Editing an antibody against a Lachnospiraceae HPr protein

The starting design is an antibody Fv modelled against the PTS HPr component phosphorylation site protein from Lachnospiraceae. VH sits mainly on the target's helices, while VL reaches an acidic patch alongside.

Target: MKFRIKLMSAKDAEEFVRIASSYDYDIDLKSGIAYLDAKSLLGVISCGVKREMEVICQDADKTFFNRVKKFAIA

Starting design: VH: QVQLVQSGAEVKKPGASVKVSCKASGYTFTNYAIHWVRQAPGQGLEWMGYIVVDLDYTKYAQNFQDRVTMTRDTSISTAYMELSRLRSDDTAVYYCARIDPHPPGSIIMAYWGQGTTVTVSS VL: DIVMSQSPSSLSASVGDRVTITCKSSQSLLSSNGRYNYLAWYQQKPGKSPKLLIYWADNLESGVPDRFSGSGSGTDFTLTISSLQPEDFATYYCQQLRYSFTFGQGTKLEIK

Modelled complex:
Amino acid sequence: MKFRIKLMSAKDAEEFVRIASSYDYDIDLKSGIAYLDAKSLLGVISCGVKREMEVICQDADKTFFNRVKKFAIA
Amino acid sequence: QVQLVQSGAEVKKPGASVKVSCKASGYTFTNYAIHWVRQAPGQGLEWMGYIVVDLDYTKYAQNFQDRVTMTRDTSISTAYMELSRLRSDDTAVYYCARIDPHPPGSIIMAYWGQGTTVTVSS
Amino acid sequence: DIVMSQSPSSLSASVGDRVTITCKSSQSLLSSNGRYNYLAWYQQKPGKSPKLLIYWADNLESGVPDRFSGSGSGTDFTLTISSLQPEDFATYYCQQLRYSFTFGQGTKLEIK
């Protein structure tokens, strides 16, 4: 499953990482050629704020997507 | 070339505060977080926290949470670490270290300052 | 809290020896996708700041001689120096980066 997000603040990044960390499956973020672990706060805050990123995960029942969709972009 | 140049040695009394500076050059200062790490004489390395420079966002190690403040001044490309209520076991060399992008992220401490010796004695 | 334990605490070796240093984590450092171990190795000489040697357990940092290598996964990691040189006498630290940032206690490598 893939969708795009944009986190506009450190507070957004903290919320996103906290939600991502509650899931057992892998959640990767792609920004250009760089990949981030969505469960790594320092990585997401350092590289992923005010940038468009692609979320890559296995969210089969869409519960993760529904909890983070406020960060989703077209 | 990336350089981190730290302020000079400090001698403090117990109960005082110290503020160590770390001036960055050779890169865009706001693009990379800065870690602070200390090393007591004859001891290992101890992580204290980091600052995400662009966002002025800090995360502190639990045992420093109530005494440490990390700040920055982007106009002079300088990060700061202030440790308050000093005690003799705060005697250490204090390092700043910049992260480096190594896929899959930018969390590795690749570039280190030269260290700042802080001595706390009565 | 995650505990990082290095072994041995110190060792003596001769130039040309093969040296191994181990690092054990109380929790797995393997990423949830199984691709990355969140472990780094540093070298520190007396009076100097640490120098990054190995990142993600087995990747050699640019400019580090290829006699250095890292291996291991999960909780058990090894730094190997295949043929010890005079400039390799130093203290070596592992560091976990998965659950905050914790250093091992260090391994001092001395000339025999």

Numbering is sequential along each chain. VH Y50, VH I107 and VL F101 gather around target L42. In CDR-H2, VH V52, L55 and Y57 cover target A10, E14, I45, S46 and V49. The backbone of VH P104 and G105 hydrogen-bonds to that of target L36 and Y35, while VL N33 and Y38 meet target D26 and D37. Nothing here is measured in a lab: the structures are predicted, and each effect is judged from the computed interface.

Problem 1. VH V52 in CDR-H2 rests against target I45 and S46. What does V52A do?

Solution. It is predicted to weaken binding greatly, so valine stays. The variant has no reliable pose to inspect, but the two lost methyl groups probably fill space against the helix.

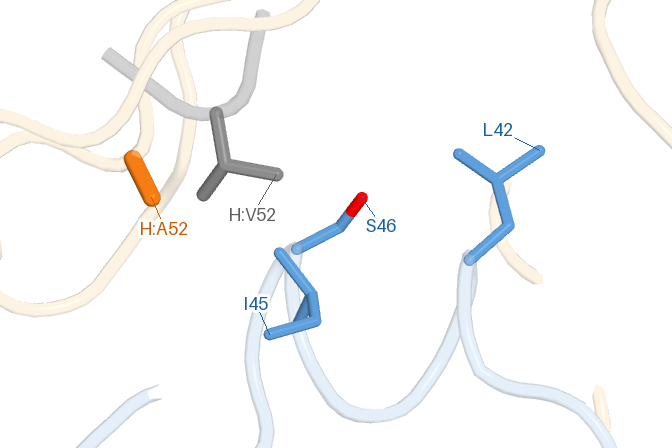
VH V52A near target L42, I45 and S46, with the old side chain gray, the new one orange and target residues blue. Throughout, dashed lines are the polar contacts of just the one model drawn; the description keeps to bonds found in a majority of the models.

Problem 2. VH Y50, also in CDR-H2, lies against target L42. How does Y50H fare?

Solution. It comes out far behind in the prediction and is dropped. No dependable placement emerges. A smaller, more polar ring may cover the leucine poorly.

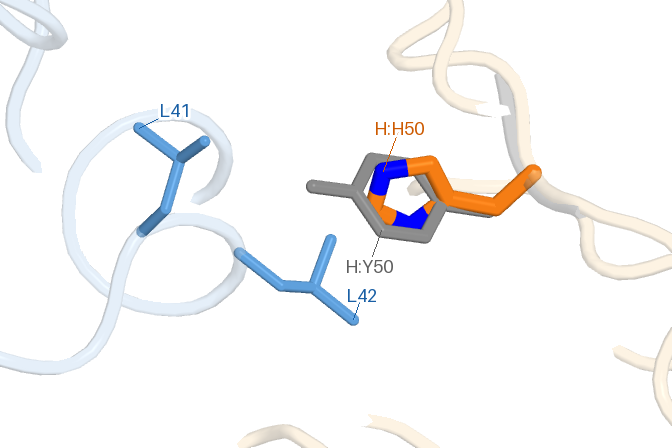
VH Y50H, overlaid on the earlier pose, with target L41 and L42.

Problem 3. VH P101 in CDR-H3 makes no consistent contact with the target. What follows from P101G?

Solution. The edit is predicted to improve binding and enters the baseline. Glycine has no stable contact either, but VH Y57 gains one with target L41. A more flexible loop may let the interface settle.

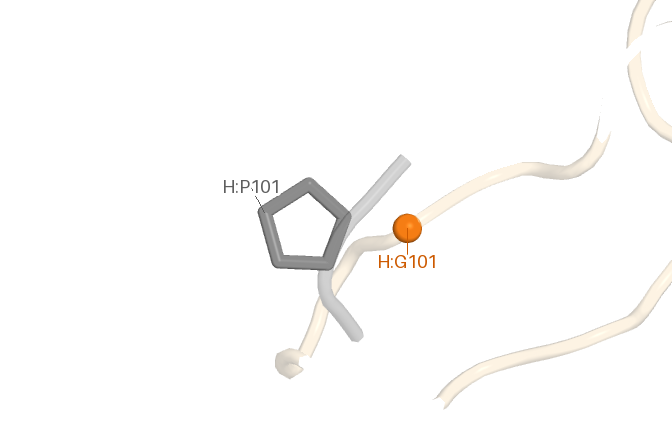
VH P101G, with no target residue close enough to draw.

Problem 4. VL Y99 in CDR-L3 also lacks a regular target partner. Does Y99D matter?

Solution. This variant is a better predicted binder and becomes the baseline. The aspartate forms no lasting contact, so the contacts leave the gain unexplained.

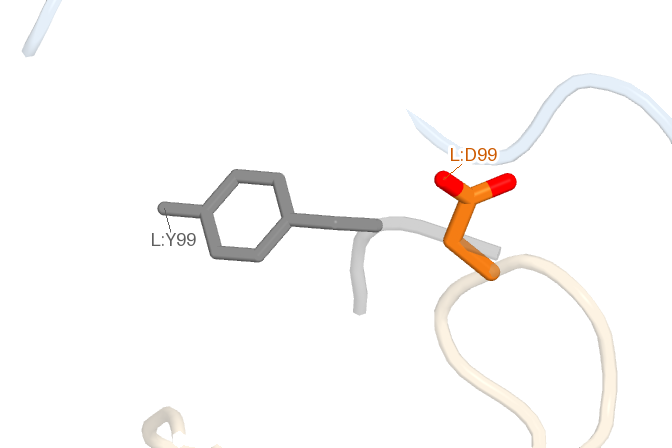
VL Y99D, with no target residue within drawing range.

Problem 5. VH I107 in CDR-H3 presses on target L42. What is the effect of I107N?

Solution. It is predicted to be strongly deleterious, and the baseline stands. Asparagine still meets target L42 and adds a hydrogen bond to target S40, while VH L55 loses target I45. The new bond probably cannot repay the cost of putting an amide in a hydrophobic cluster.

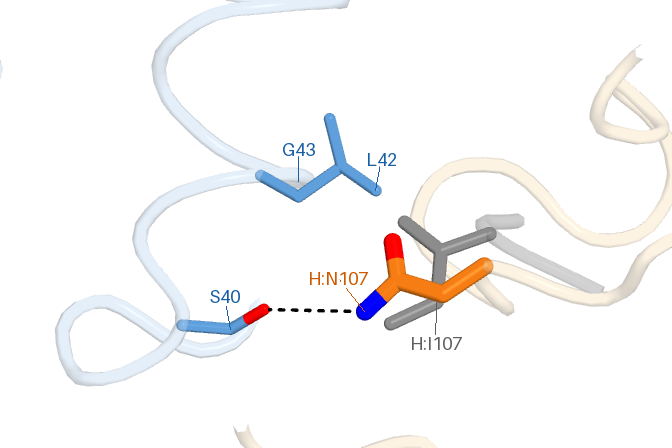
VH I107N with target S40, L42 and G43.

Problem 6. VH A33 in CDR-H1 only grazes target L42. How does A33P compare?

Solution. This step is predicted to be about neutral, so alanine remains. Proline sits against target L42 and S46, but the added contact brings no evident benefit, perhaps because backbone strain offsets it.

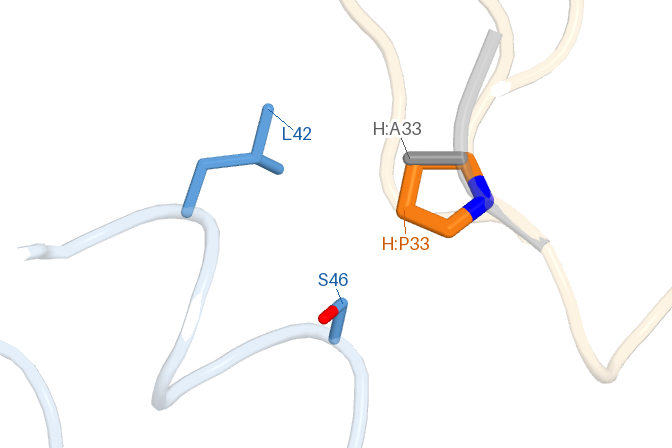
VH A33P with target L42 and S46.

Problem 7. VL R35 in CDR-L1 brushes target D28 and Y35. What happens with R35I?

Solution. The result is a much poorer predicted binder and is discarded. Isoleucine holds no regular contact. Arginine may matter through its positive charge, which can attract an acidic patch without close packing.

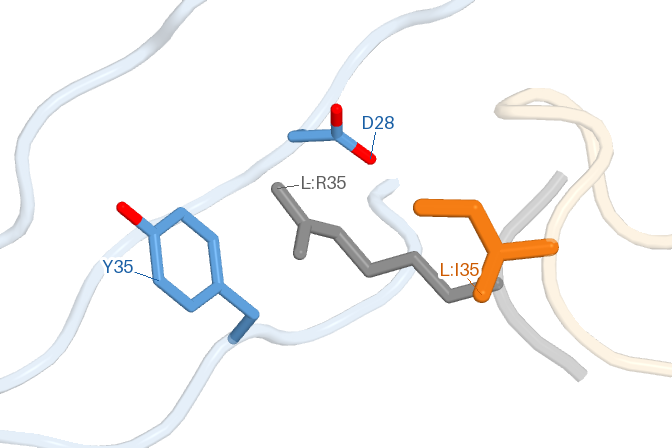
VL R35I with target D28 and Y35.

Problem 8. In the current baseline, VH V52 leans on target I45. What does the longer side chain of V52M bring?

Solution. It is predicted to impair binding severely, and valine is kept. Again the pose is uncertain. With both alanine and methionine disfavored, the site seems to need valine's compact, branched shape.

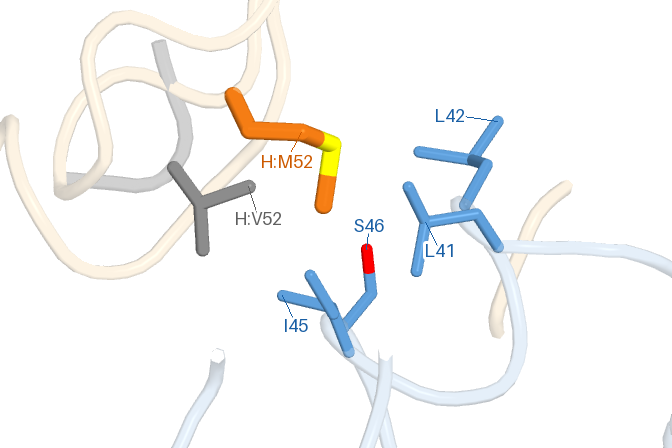
VH V52M with target L41, L42, I45 and S46.

Problem 9. VH Y57 lies across target A10, E14 and I45 and hydrogen-bonds to that glutamate. Where does Y57R land?

Solution. Far behind in the prediction, leaving the baseline unchanged. Arginine forms a salt bridge with target E14, but the antibody shifts. VL S32 and N33 gain contacts with target D28 and Y35, while VH L55 leaves target V49 and VL Y38 loses its bond to target D37. Charge pairing apparently cannot replace the ring's broad packing.

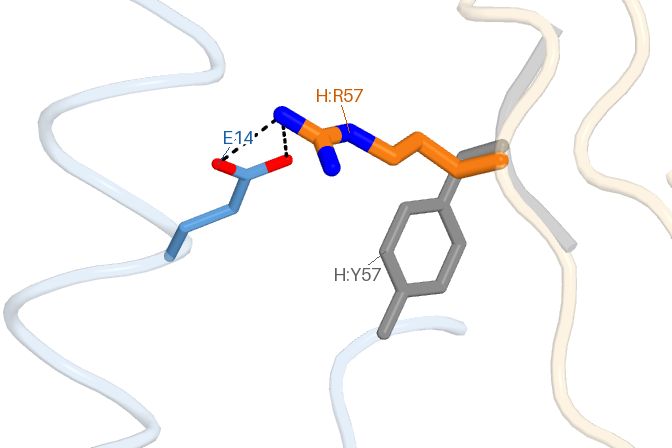
VH Y57R with target E14, the old binder overlaid on the new pose.

Problem 10. VH Y50 still flanks target L42. How does a flexible, nonpolar side chain do in Y50M?

Solution. The edit is predicted to weaken binding and is not kept. Methionine only skims target L42 and S46, and the pose moves. VH D54 gains a salt bridge to target K50 and VH K59 reaches target L42, but VH Y57 loses target E14 and VH L55 loses target I45. The tyrosine at VH 50 may help hold CDR-H2 in register.

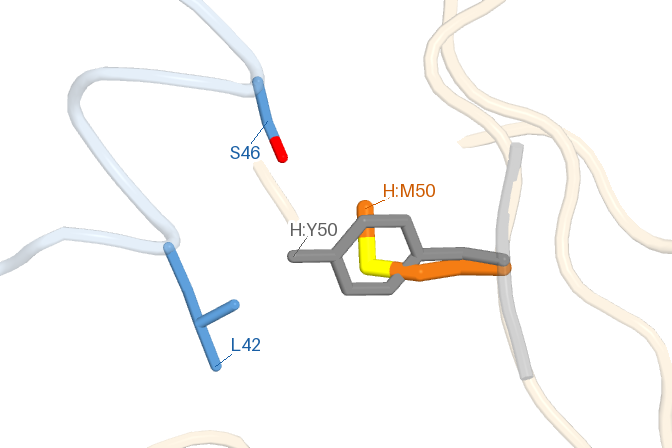
VH Y50M with target L42 and S46, the old binder overlaid on the new pose.

Problem 11. Return to VH I107, which contacts target L42. What comes of I107P?

Solution. Proline gives a poorer predicted binder, so isoleucine stays. Contact with target L42 survives and VH P104 gains target C47, so the contacts do not explain the loss. Together with step 5, this suggests that both shape and hydrophobicity count.

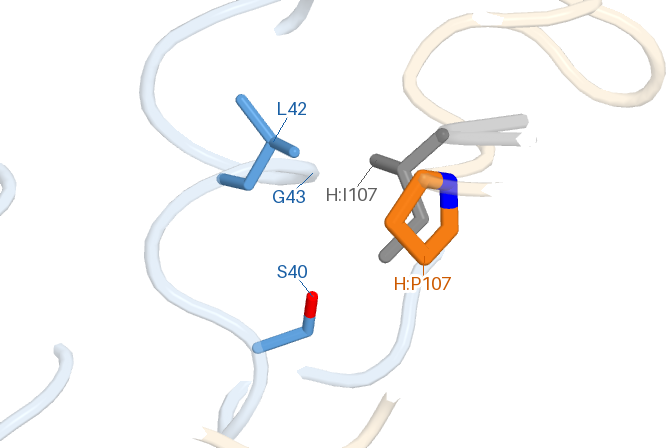
VH I107P with target S40, L42 and G43.

Problem 12. VH G105 in CDR-H3 now lightly touches target L36, G43 and C47. What does adding a side chain through G105L do?

Solution. It is predicted to be deleterious and is set aside. Leucine finds no consistent partner, and VH P104 loses target A34. Glycine probably permits a loop shape that lies close to the target strand.

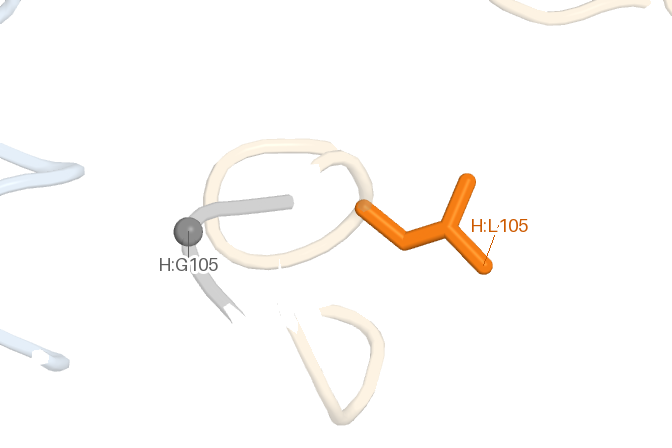
VH G105L, the old binder overlaid on the new pose, with no target residue near enough to draw.

Problem 13. VL R35 makes glancing contact with target D28 and Y35. How does the polar, uncharged R35N perform?

Solution. Binding is predicted to weaken sharply, and arginine is retained. Like isoleucine, asparagine has no stable contact. Polarity alone seems insufficient, which points to arginine's charge or reach.

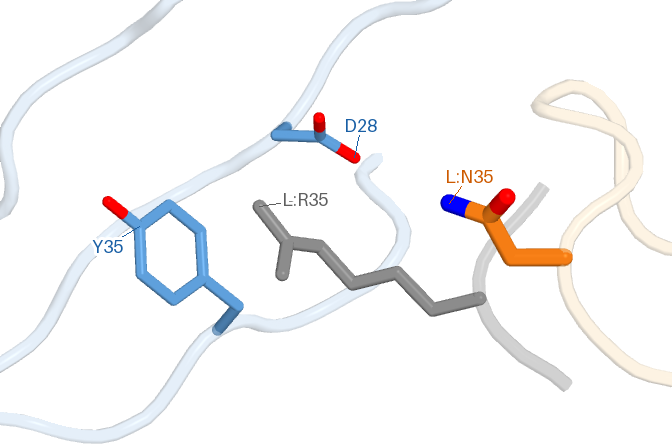
VL R35N with target D28 and Y35.

Problem 14. Y50L swaps the VH ring beside target L42 for a branched aliphatic group. What results?

Solution. The variant comes out far behind in the prediction, so tyrosine stays. Leucine still contacts target L42, but in an altered pose. VH K59 gains target L42 and VL Y36 gains target Y35, while VH I107, VH L55 and VL Y38 lose their links to target L42, I45 and D37, respectively. All three replacements suggest that tyrosine's large ring helps position the wider interface.

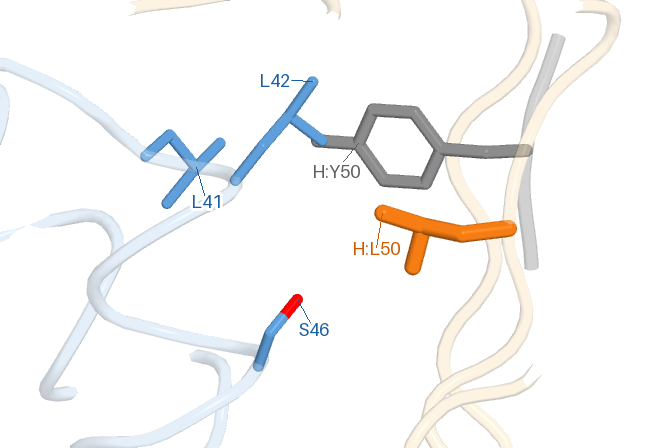
VH Y50L with target L41, L42 and S46.

Problem 15. VL L30 in CDR-L1 has no persistent target contact. What does L30S change?

Solution. It is predicted to strengthen binding and joins the baseline. Serine has no steady partner itself, but VL Y36 gains a hydrogen bond to target D28. The smaller residue may let the loop adjust toward the acidic patch.

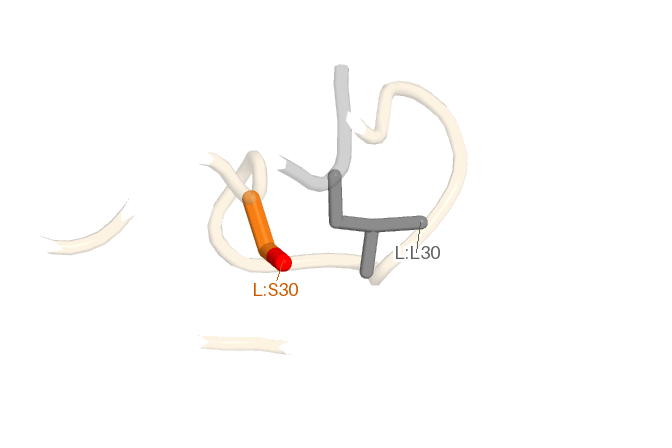
VL L30S, with no target residue close enough to show.

The best design overall carries VH P101G, VL Y99D and VL L30S, and is a far better predicted binder than the start.

Final design: VH: QVQLVQSGAEVKKPGASVKVSCKASGYTFTNYAIHWVRQAPGQGLEWMGYIVVDLDYTKYAQNFQDRVTMTRDTSISTAYMELSRLRSDDTAVYYCARIDGHPPGSIIMAYWGQGTTVTVSS VL: DIVMSQSPSSLSASVGDRVTITCKSSQSLSSSNGRYNYLAWYQQKPGKSPKLLIYWADNLESGVPDRFSGSGSGTDFTLTISSLQPEDFATYYCQQLRDSFTFGQGTKLEIK

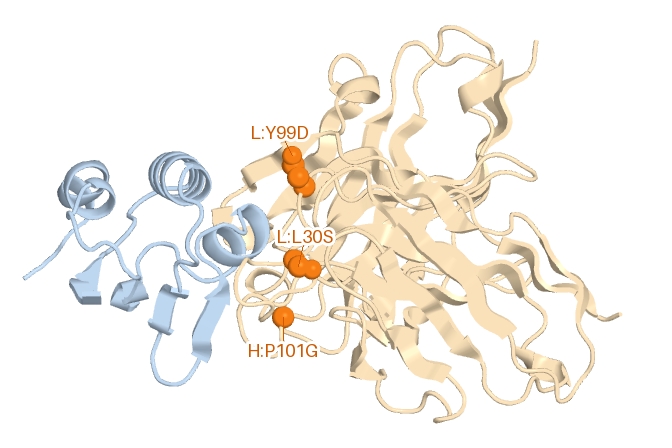
The final complex, with the target pale blue, the binder pale orange and side chains changed from the start as orange spheres.

Against this target, the predictions favor a fitted hydrophobic cluster around target L42: tyrosine at VH 50 and isoleucine at VH 107, accompanied by VL F101, which is untested. Next to it they favor compact valine at VH 52 against target I45, and tyrosine at VH 57 to combine packing with a hydrogen bond to target E14. VH L55 extends this nonpolar surface. At the acidic patch, the final model uses hydrogen bond donors: VL S32 and N33 for target D26, VL Y36 for target D28 and VL Y38 for target D37. Arginine is preferred nearby at VL 35, as is glycine at VH 105 beside the target strand.

The predictions disfavor reshaping the tested packing residues, trading their nonpolar surface for a hydrogen bond or salt bridge, or replacing VL R35 and VH G105 because their contacts look light. The predicted gains all come from smaller residues at loop positions with no consistent target contact of their own.